Researcher: The site on the Polynucleobacter Death on curing protein mixes greasy helical side chains with acidic groups and polar loops. A binder has to cover the greasy ones without denying the polar ones their hydrogen bonds. Ours is a minibinder of 67 residues.

The target reads: MHFHLLDESDLVEIHDSVIGSHELQGLAVDKSLSGVLARLQNRINYGLMNDVFQYAACAGIFIAKAHCFNDANKRTAAAVVHLILLTHNYSPNFDNNDLGKWIVLVVNDALDEGQFAEFLRQTC

The starting binder reads: SAEEERKEREALEIIKAGVDEYKEEREKNGKVNPFKAIAKIMKPLKKMGGFTHPQLVKFYAIILRLI

Co-folded model of the target and the binder:
Amino acid sequence: MHFHLLDESDLVEIHDSVIGSHELQGLAVDKSLSGVLARLQNRINYGLMNDVFQYAACAGIFIAKAHCFNDANKRTAAAVVHLILLTHNYSPNFDNNDLGKWIVLVVNDALDEGQFAEFLRQTC
Amino acid sequence: SAEEERKEREALEIIKAGVDEYKEEREKNGKVNPFKAIAKIMKPLKKMGGFTHPQLVKFYAIILRLI
Repeated sequence: MHFHLLDESDLVEIHDSVIGSHELQGLAVDKSLSGVLARLQNRINYGLMNDVFQYAACAGIFIAKAHCFNDANKRTAAAVVHLILLTHNYSPNFDNNDLGKWIVLVVNDALDEGQFAEFLRQTC
Repeated sequence: SAEEERKEREALEIIKAGVDEYKEEREKNGKVNPFKAIAKIMKPLKKMGGFTHPQLVKFYAIILRLI
């Protein structure tokens, strides 16, 4: 299975594009993106991802829950999920209410990674 | 190179046209799904071919910033 991997500059660029000028910019104190990316890479290395939907779901969950940014963590997670699907040749048919709702449920542990991946799969 | 610059310029023109169309539809209709609009703009960029993954991420971020 081949995935197009994200790096730190990708995450920063997406975050800068979704955050409002009135919000608290940048990384939170004592946070780094390298940890989130390392955990995502470990999931891939251990063969724990069977398709791009599991990859997108895992990336979205890690970004949303790690709180590496001061603001816009859930919006960044949503944009990254959408980007991953688009760059792996899928055309998702969800709206921003659907994806935002799913991200909130995941953050609150009301939706697990497998269920999130299945929702993404059903919308492609 | 000159070819890479030409392709990037063409990509930015596609993005501008798609964003303008989205904004026009939003102004007329009020309810436009931004994810579907972004996907519609990204499709021809991927069809052109020859863009690396970082370049596609950059185009996606530009679209996000403009809509």

Modeller: No measured affinities or structures lie behind these answers; all are predictions. Initially, the binder's third helix lies across the target's helices, with binder Y60 among target I14, A79, H82, L83 and L86. Binder N33 and the start of the second helix meet the target's N93 to N96 loop. Each variant is compared with the template, the best design so far, beginning with this one. Residues are the binder's unless I call them the target's.

Researcher: Might the variant with K46→L, H53→L and L64→V be expected to bind more poorly?

Modeller: No; binding should be similar, and the template stays. On the second helix, leucine 46 trades hydrogen bonds to target L86 and N89 for nonpolar contact with L86. On the third, leucine 53 adds target L6, while the shorter valine 64 loses target I14. Gains and losses may cancel.

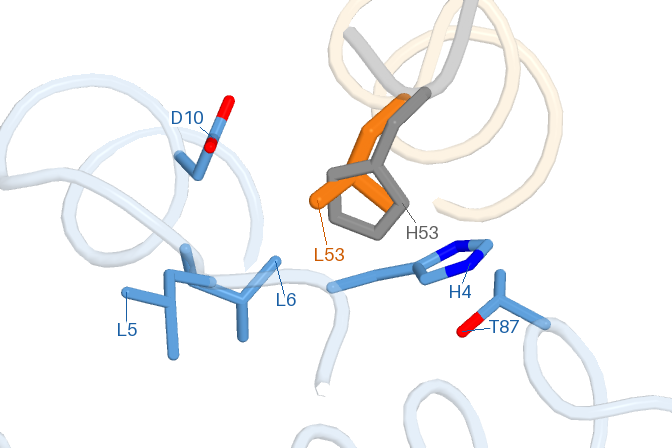
H53→L beside target H4, L6 and T87, with the old side chain gray, the new one orange and the target's residues blue. The close-ups each come from a single predicted structure, whose polar contacts are dashed; the text counts only contacts that most of the models share.

Researcher: Would you label N33→A with F35→R and L64→Y a gain, a loss or neutral?

Modeller: A predicted loss. Alanine gives up N33's hydrogen bond to the target F94 backbone. Arginine 35 keeps target H82 and F94 and adds A78, but leaves D95, N96 and L99, and tyrosine 64 loses target I14. Both ends of the interface change, so the cause is unresolved.

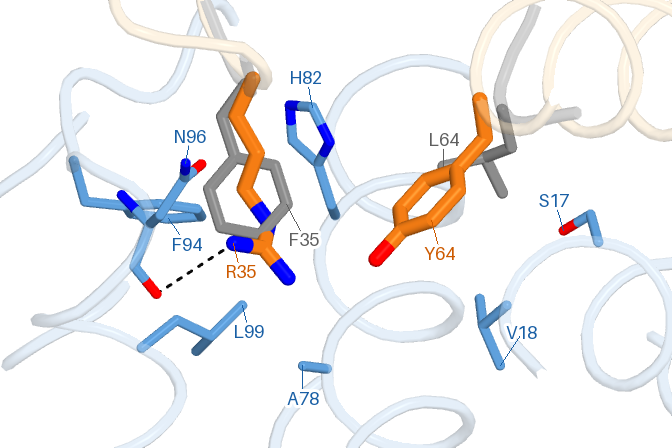
F35→R and L64→Y with target S17, V18, H82 and F94.

Researcher: In short, what is the expected effect of V57→R with Y60→I?

Modeller: Greatly diminished binding is expected, with no reliable placement on the target. V57, on the third helix, touched target D10 and L83, and Y60 hydrogen-bonded to target H82 and the A79 backbone. Isoleucine cannot make those side-chain bonds, and arginine may bring charge too near a greasy surface.

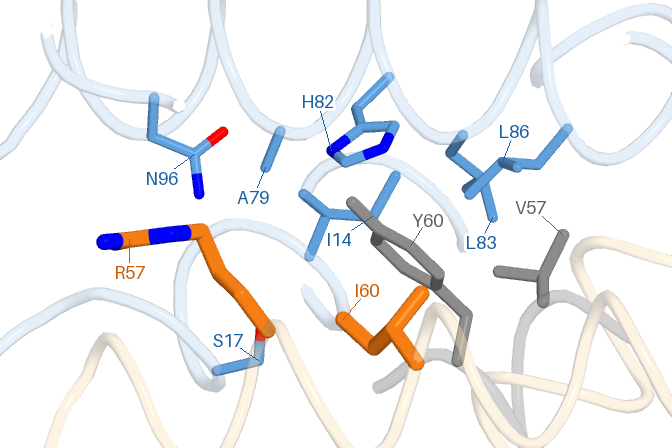
Y60→I and V57→R amid target I14, A79, H82, L83 and L86.

Researcher: Is E10→M expected to enhance or reduce affinity?

Modeller: It is expected to reduce it. Neither side chain at this first-helix position keeps in touch with the target, so contacts offer no explanation.

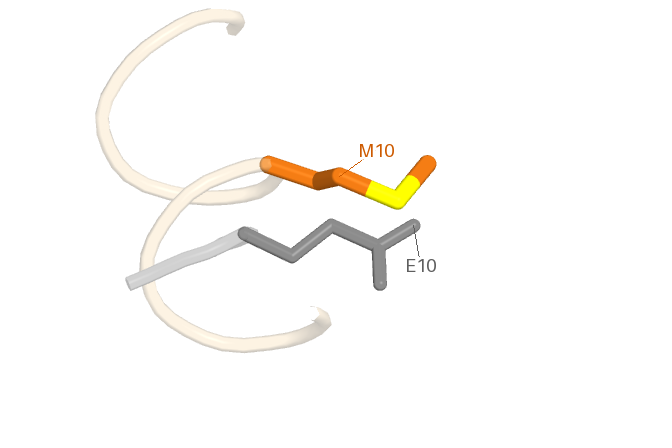
E10→M, with no target residue near enough to draw.

Researcher: Is I38→V with K58→R predicted to strengthen or weaken binding?

Modeller: Predicted to weaken it. The smaller valine, on the second helix, still meets target H82. On the third, arginine rests against target E13, which lysine only grazed, but L64 loses target V18. Thinner nonpolar cover may be the cost.

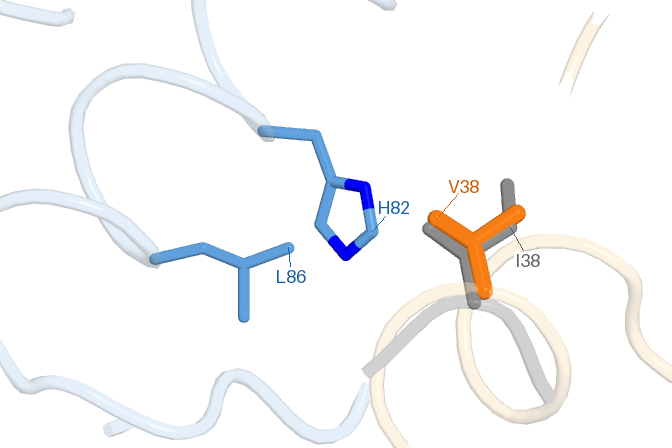
I38→V beside target H82 and L86.

Researcher: Might P54→T with K58→R be expected to bind more poorly?

Modeller: Yes, poorer binding is expected. Position 54, early in the third helix, has no lasting target contact as either residue, and arginine again leans on target E13. The contacts leave this decline unexplained.

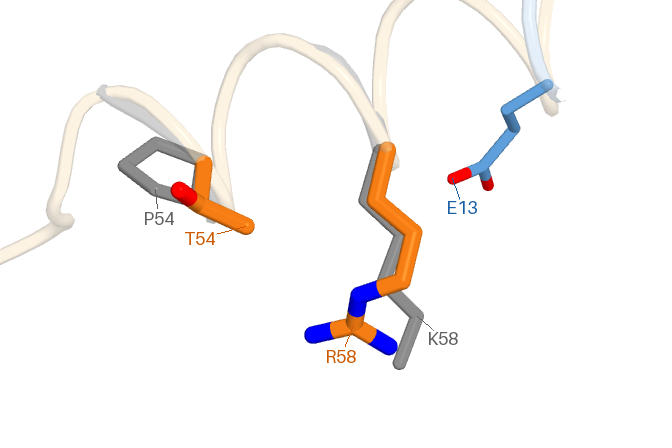
K58→R and P54→T, shown with target E13.

Researcher: Gain, loss or neutral for K36→R with R65→T?

Modeller: A large predicted loss, with no dependable bound structure. K36, on the second helix, hydrogen-bonded to target N93, and R65, late in the third, lay against target S17. Arginine's broader tip might fit poorly, or threonine might fall short and weaken the helix.

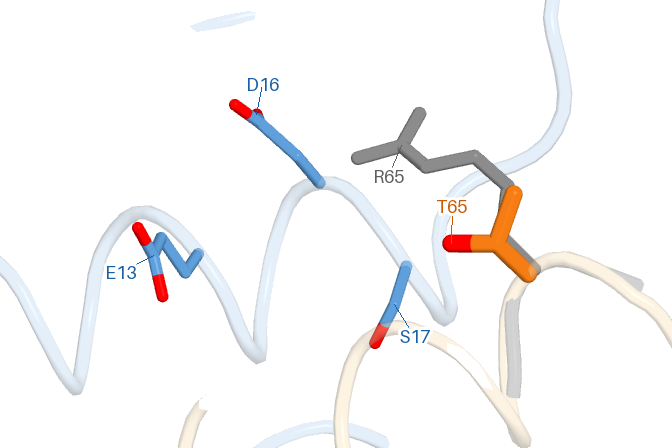
R65→T near target E13, D16 and S17.

Researcher: What effect is expected from F35→P with K58→R?

Modeller: Greatly enhanced binding is expected, and this becomes the template. Proline keeps only target F94 and N96 of phenylalanine's partners, while R58 now forms a salt bridge with target E13. Proline often suits a helix's first turn and may steady this one against the target loop. K58→R accompanied losses earlier, which points toward the proline or the pairing, though neither edit appears alone.

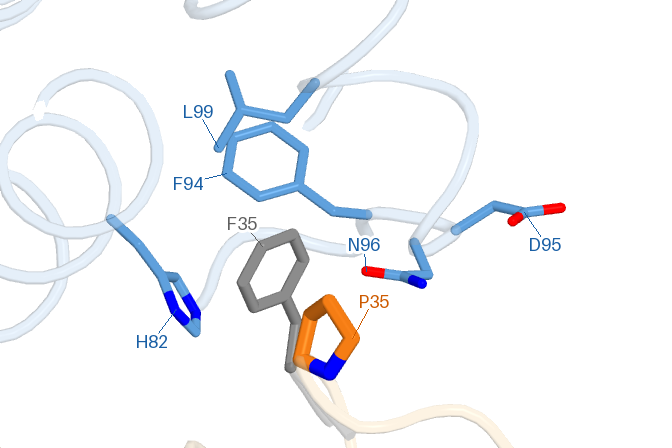
F35→P beside target H82, F94, D95, N96 and L99.

Researcher: Are K36→F, H53→F and R58→E together expected to enhance or reduce affinity?

Modeller: They are expected to reduce it sharply. Phenylalanine 36 loses the hydrogen bond to target N93, and glutamate 58 replaces the salt bridge with a like charge near target E13. Phenylalanine 53 adds target L6, apparently too little to compensate.

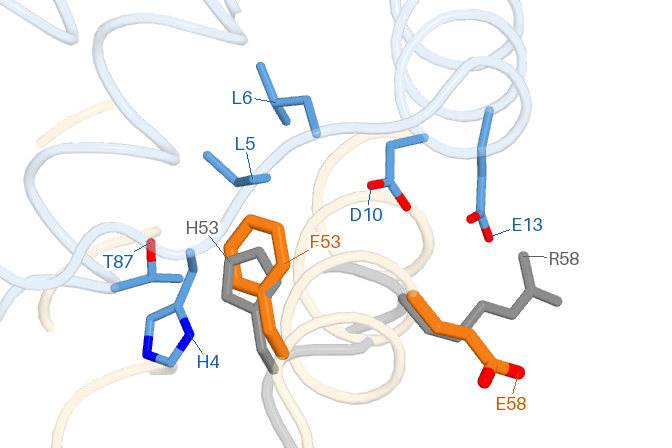
H53→F and R58→E with target H4, L6, E13 and T87.

Researcher: Is P35→M with Y60→R predicted to strengthen or weaken binding?

Modeller: Predicted to weaken it severely; no convincing complex emerges. Methionine removes the rigid ring beside target F94 and N96. Arginine can donate hydrogen bonds, but it probably fits badly in tyrosine's largely nonpolar seat by target L83 and L86.

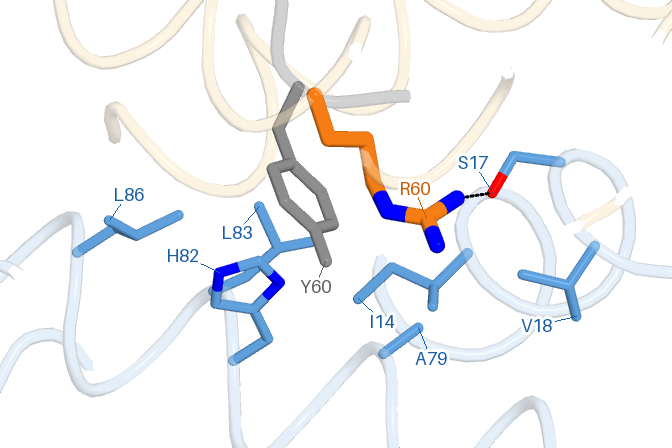
Y60→R among target I14, A79, H82, L83 and L86.

Researcher: Might P34→F with A39→P be expected to bind more poorly?

Modeller: Yes, much poorer binding is expected. At the head of the second helix, position 34 goes from touching target N96 to bonding with it through the backbone. Proline 39 meets target L86 more fully than alanine did, but R58's salt bridge disappears. Proline this far into a helix interrupts its hydrogen bonding, a plausible cause.

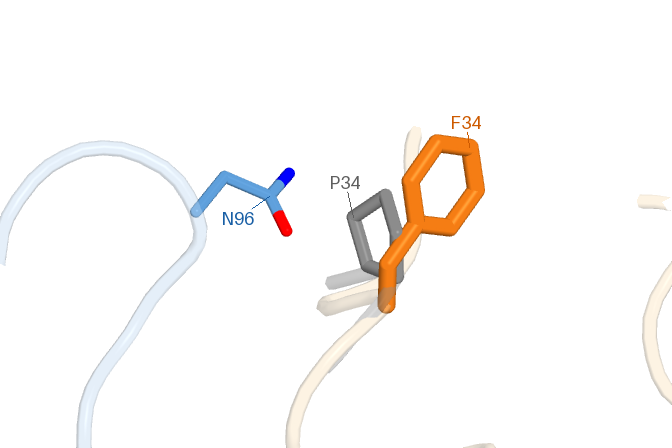
P34→F next to target N96.

Researcher: How would you label P34→Q alone: gain, loss or neutral?

Modeller: A predicted gain, and the new template. Q34 and V32 both form backbone hydrogen bonds with target N96, and H53 reaches target L6, although R58's salt bridge goes. Unlike proline, glutamine has a backbone NH to offer. Phenylalanine also bonded there, so its variant presumably suffered from the aromatic ring or the accompanying proline.

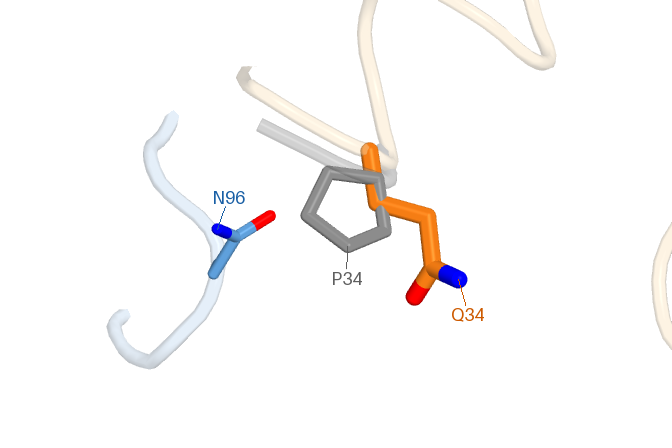
P34→Q next to target N96.

Researcher: Briefly, what should E25→A with L45→V do to binding?

Modeller: It is expected to diminish it greatly, leaving the binder's placement uncertain. Neither E25, on the first helix, nor L45, on the second, had a regular target partner. Damage to the binder's own fold is possible, but the contacts cannot tell us.

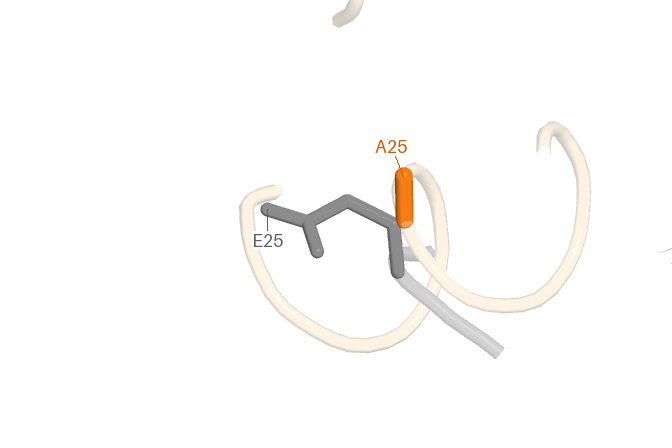
E25→A, with no target residue within drawing range.

Researcher: Is the combination of P35→D, Y60→W and A61→D expected to enhance or reduce affinity?

Modeller: A steep reduction is expected, without a trustworthy docking position. Aspartate replaces the proline by target F94. Tryptophan is bulkier than tyrosine and lacks its hydroxyl, and aspartate 61 puts negative charge where alanine touched target E13. Any of these could be responsible.

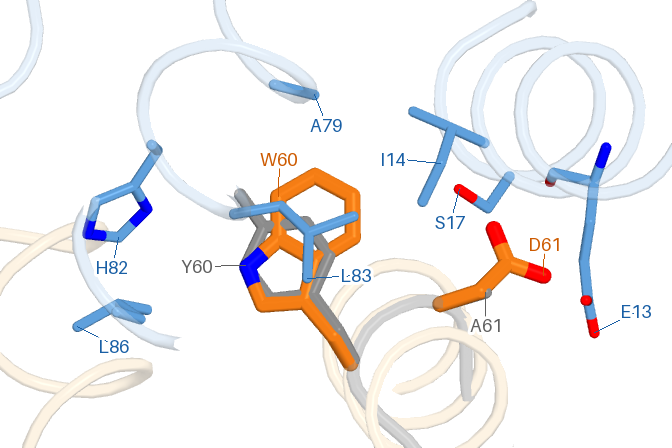
Y60→W and A61→D near target E13, A79 and H82, with the variant laid onto the earlier design's pose.

Researcher: Is V57→N predicted to strengthen or weaken binding?

Modeller: Predicted to weaken it greatly. Valine touched target D10, I14 and L83; asparagine gains a hydrogen bond to D10 but loses I14. H53 also slips off target L6 and T87, and R58 off target E13. The new bond apparently cannot pay for placing an amide against a greasy patch.

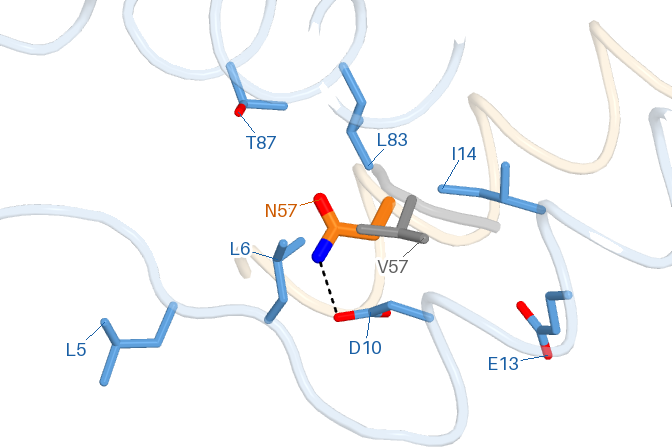
V57→N among target D10, I14 and L83.

Researcher: Might K31→E with K46→M and P54→T be expected to bind more poorly?

Modeller: No; it should bind better, and it becomes the template. In the loop, glutamate 31 gives up lysine's contact with target N96. Methionine 46 swaps a hydrogen bond to the target L86 backbone for contact with target T87, which L56 now also meets, while Y60 loses target I14. Position 54 only brushes target D10 either way. Better cover around T87 may help, but no edit can be singled out.

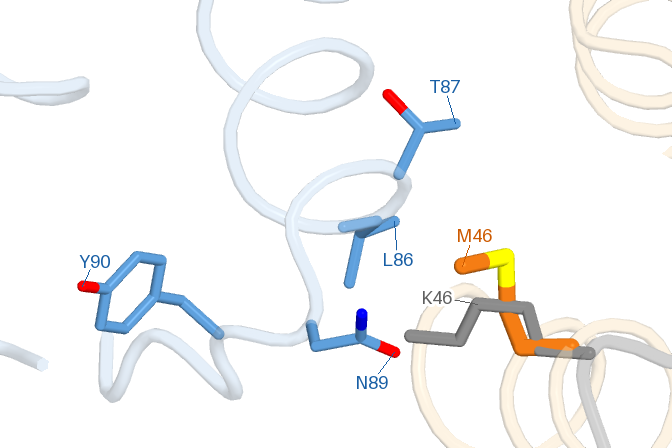
K46→M beside target L86, T87 and N89.

Researcher: Is M42→L a gain, a loss or neutral?

Modeller: Neutral, as predicted, so the template keeps methionine. Both side chains reach target L86 from the second helix, and M46 now touches it too. Either greasy residue seems adequate.

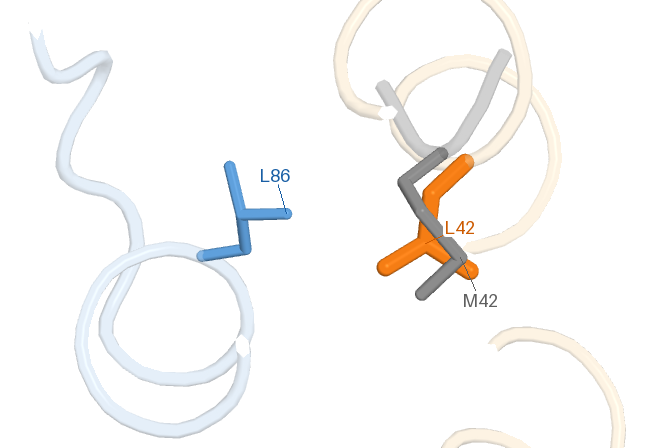
M42→L against target L86.

Researcher: What is the expected effect of H53→N with A61→M?

Modeller: Much diminished binding is expected. H53 touched target H4, L6 and T87 and hydrogen-bonded to the target L5 backbone; asparagine retains only H4, with a hydrogen bond. Methionine 61 spreads onto target D10 and I14, while V57, R58 and R65 each lose a contact. Lost cover and crowding may both contribute.

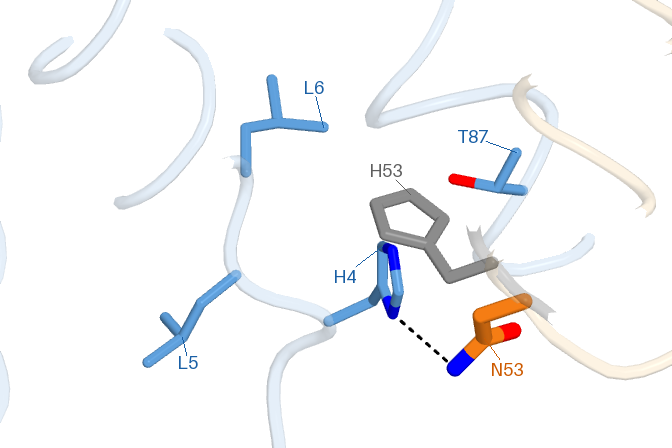
H53→N near target H4, L5, L6 and T87.

Researcher: Is A61→L expected to enhance or reduce affinity?

Modeller: It is expected to reduce it. Leucine keeps target E13 and adds I14, but V57 loses that same I14, as it did beside methionine. H53 also loses target L6, and L56 target T87. Extra bulk probably disturbs the seating of the third helix.

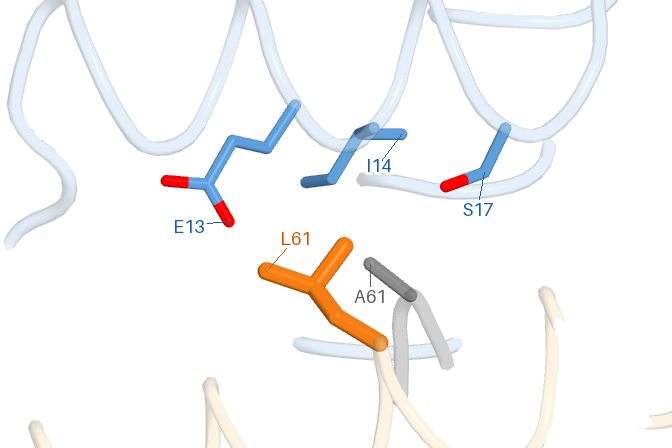
A61→L beside target E13, I14 and S17.

Researcher: Which design comes out best overall?

Modeller: The one carrying K31→E, P34→Q, F35→P, K46→M, P54→T and K58→R. It is predicted to bind far better than the start, with a confidently modelled interface.

Its sequence is: SAEEERKEREALEIIKAGVDEYKEEREKNGEVNQPKAIAKIMKPLMKMGGFTHTQLVRFYAIILRLI

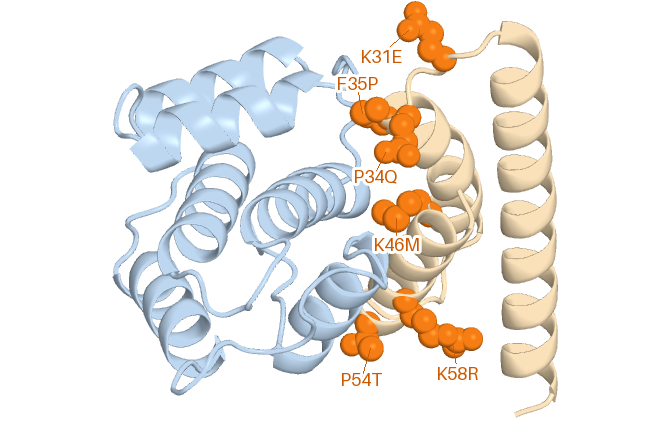
The whole final complex, with the target pale blue, the binder pale orange and side chains that differ from the start as orange spheres.

Researcher: What does this target want from a binder?

Modeller: The predictions favor a closely seated third helix, with nonpolar V57 against target I14 and L83, a small A61 by target E13, and Y60 offering a ring and hydrogen bonds around target A79 and H82. Every variant replacing Y60 fares far worse, though each has other edits too. H53 covers target H4, L6 and T87, and R58 suits the acidic target E13, even without a lasting salt bridge.

At the target loop, they favor a free backbone NH at 34, as in Q34, followed by P35, with K36 bonding to target N93. Further along, methionine or leucine at 42 covers target L86, and M46 meets target T87.

They disfavor a polar residue at 57 and bulk at 61, and, less certainly, acids facing target E13 or proline inside the second helix. Even positions away from the interface, such as binder E10, can cost predicted binding when changed.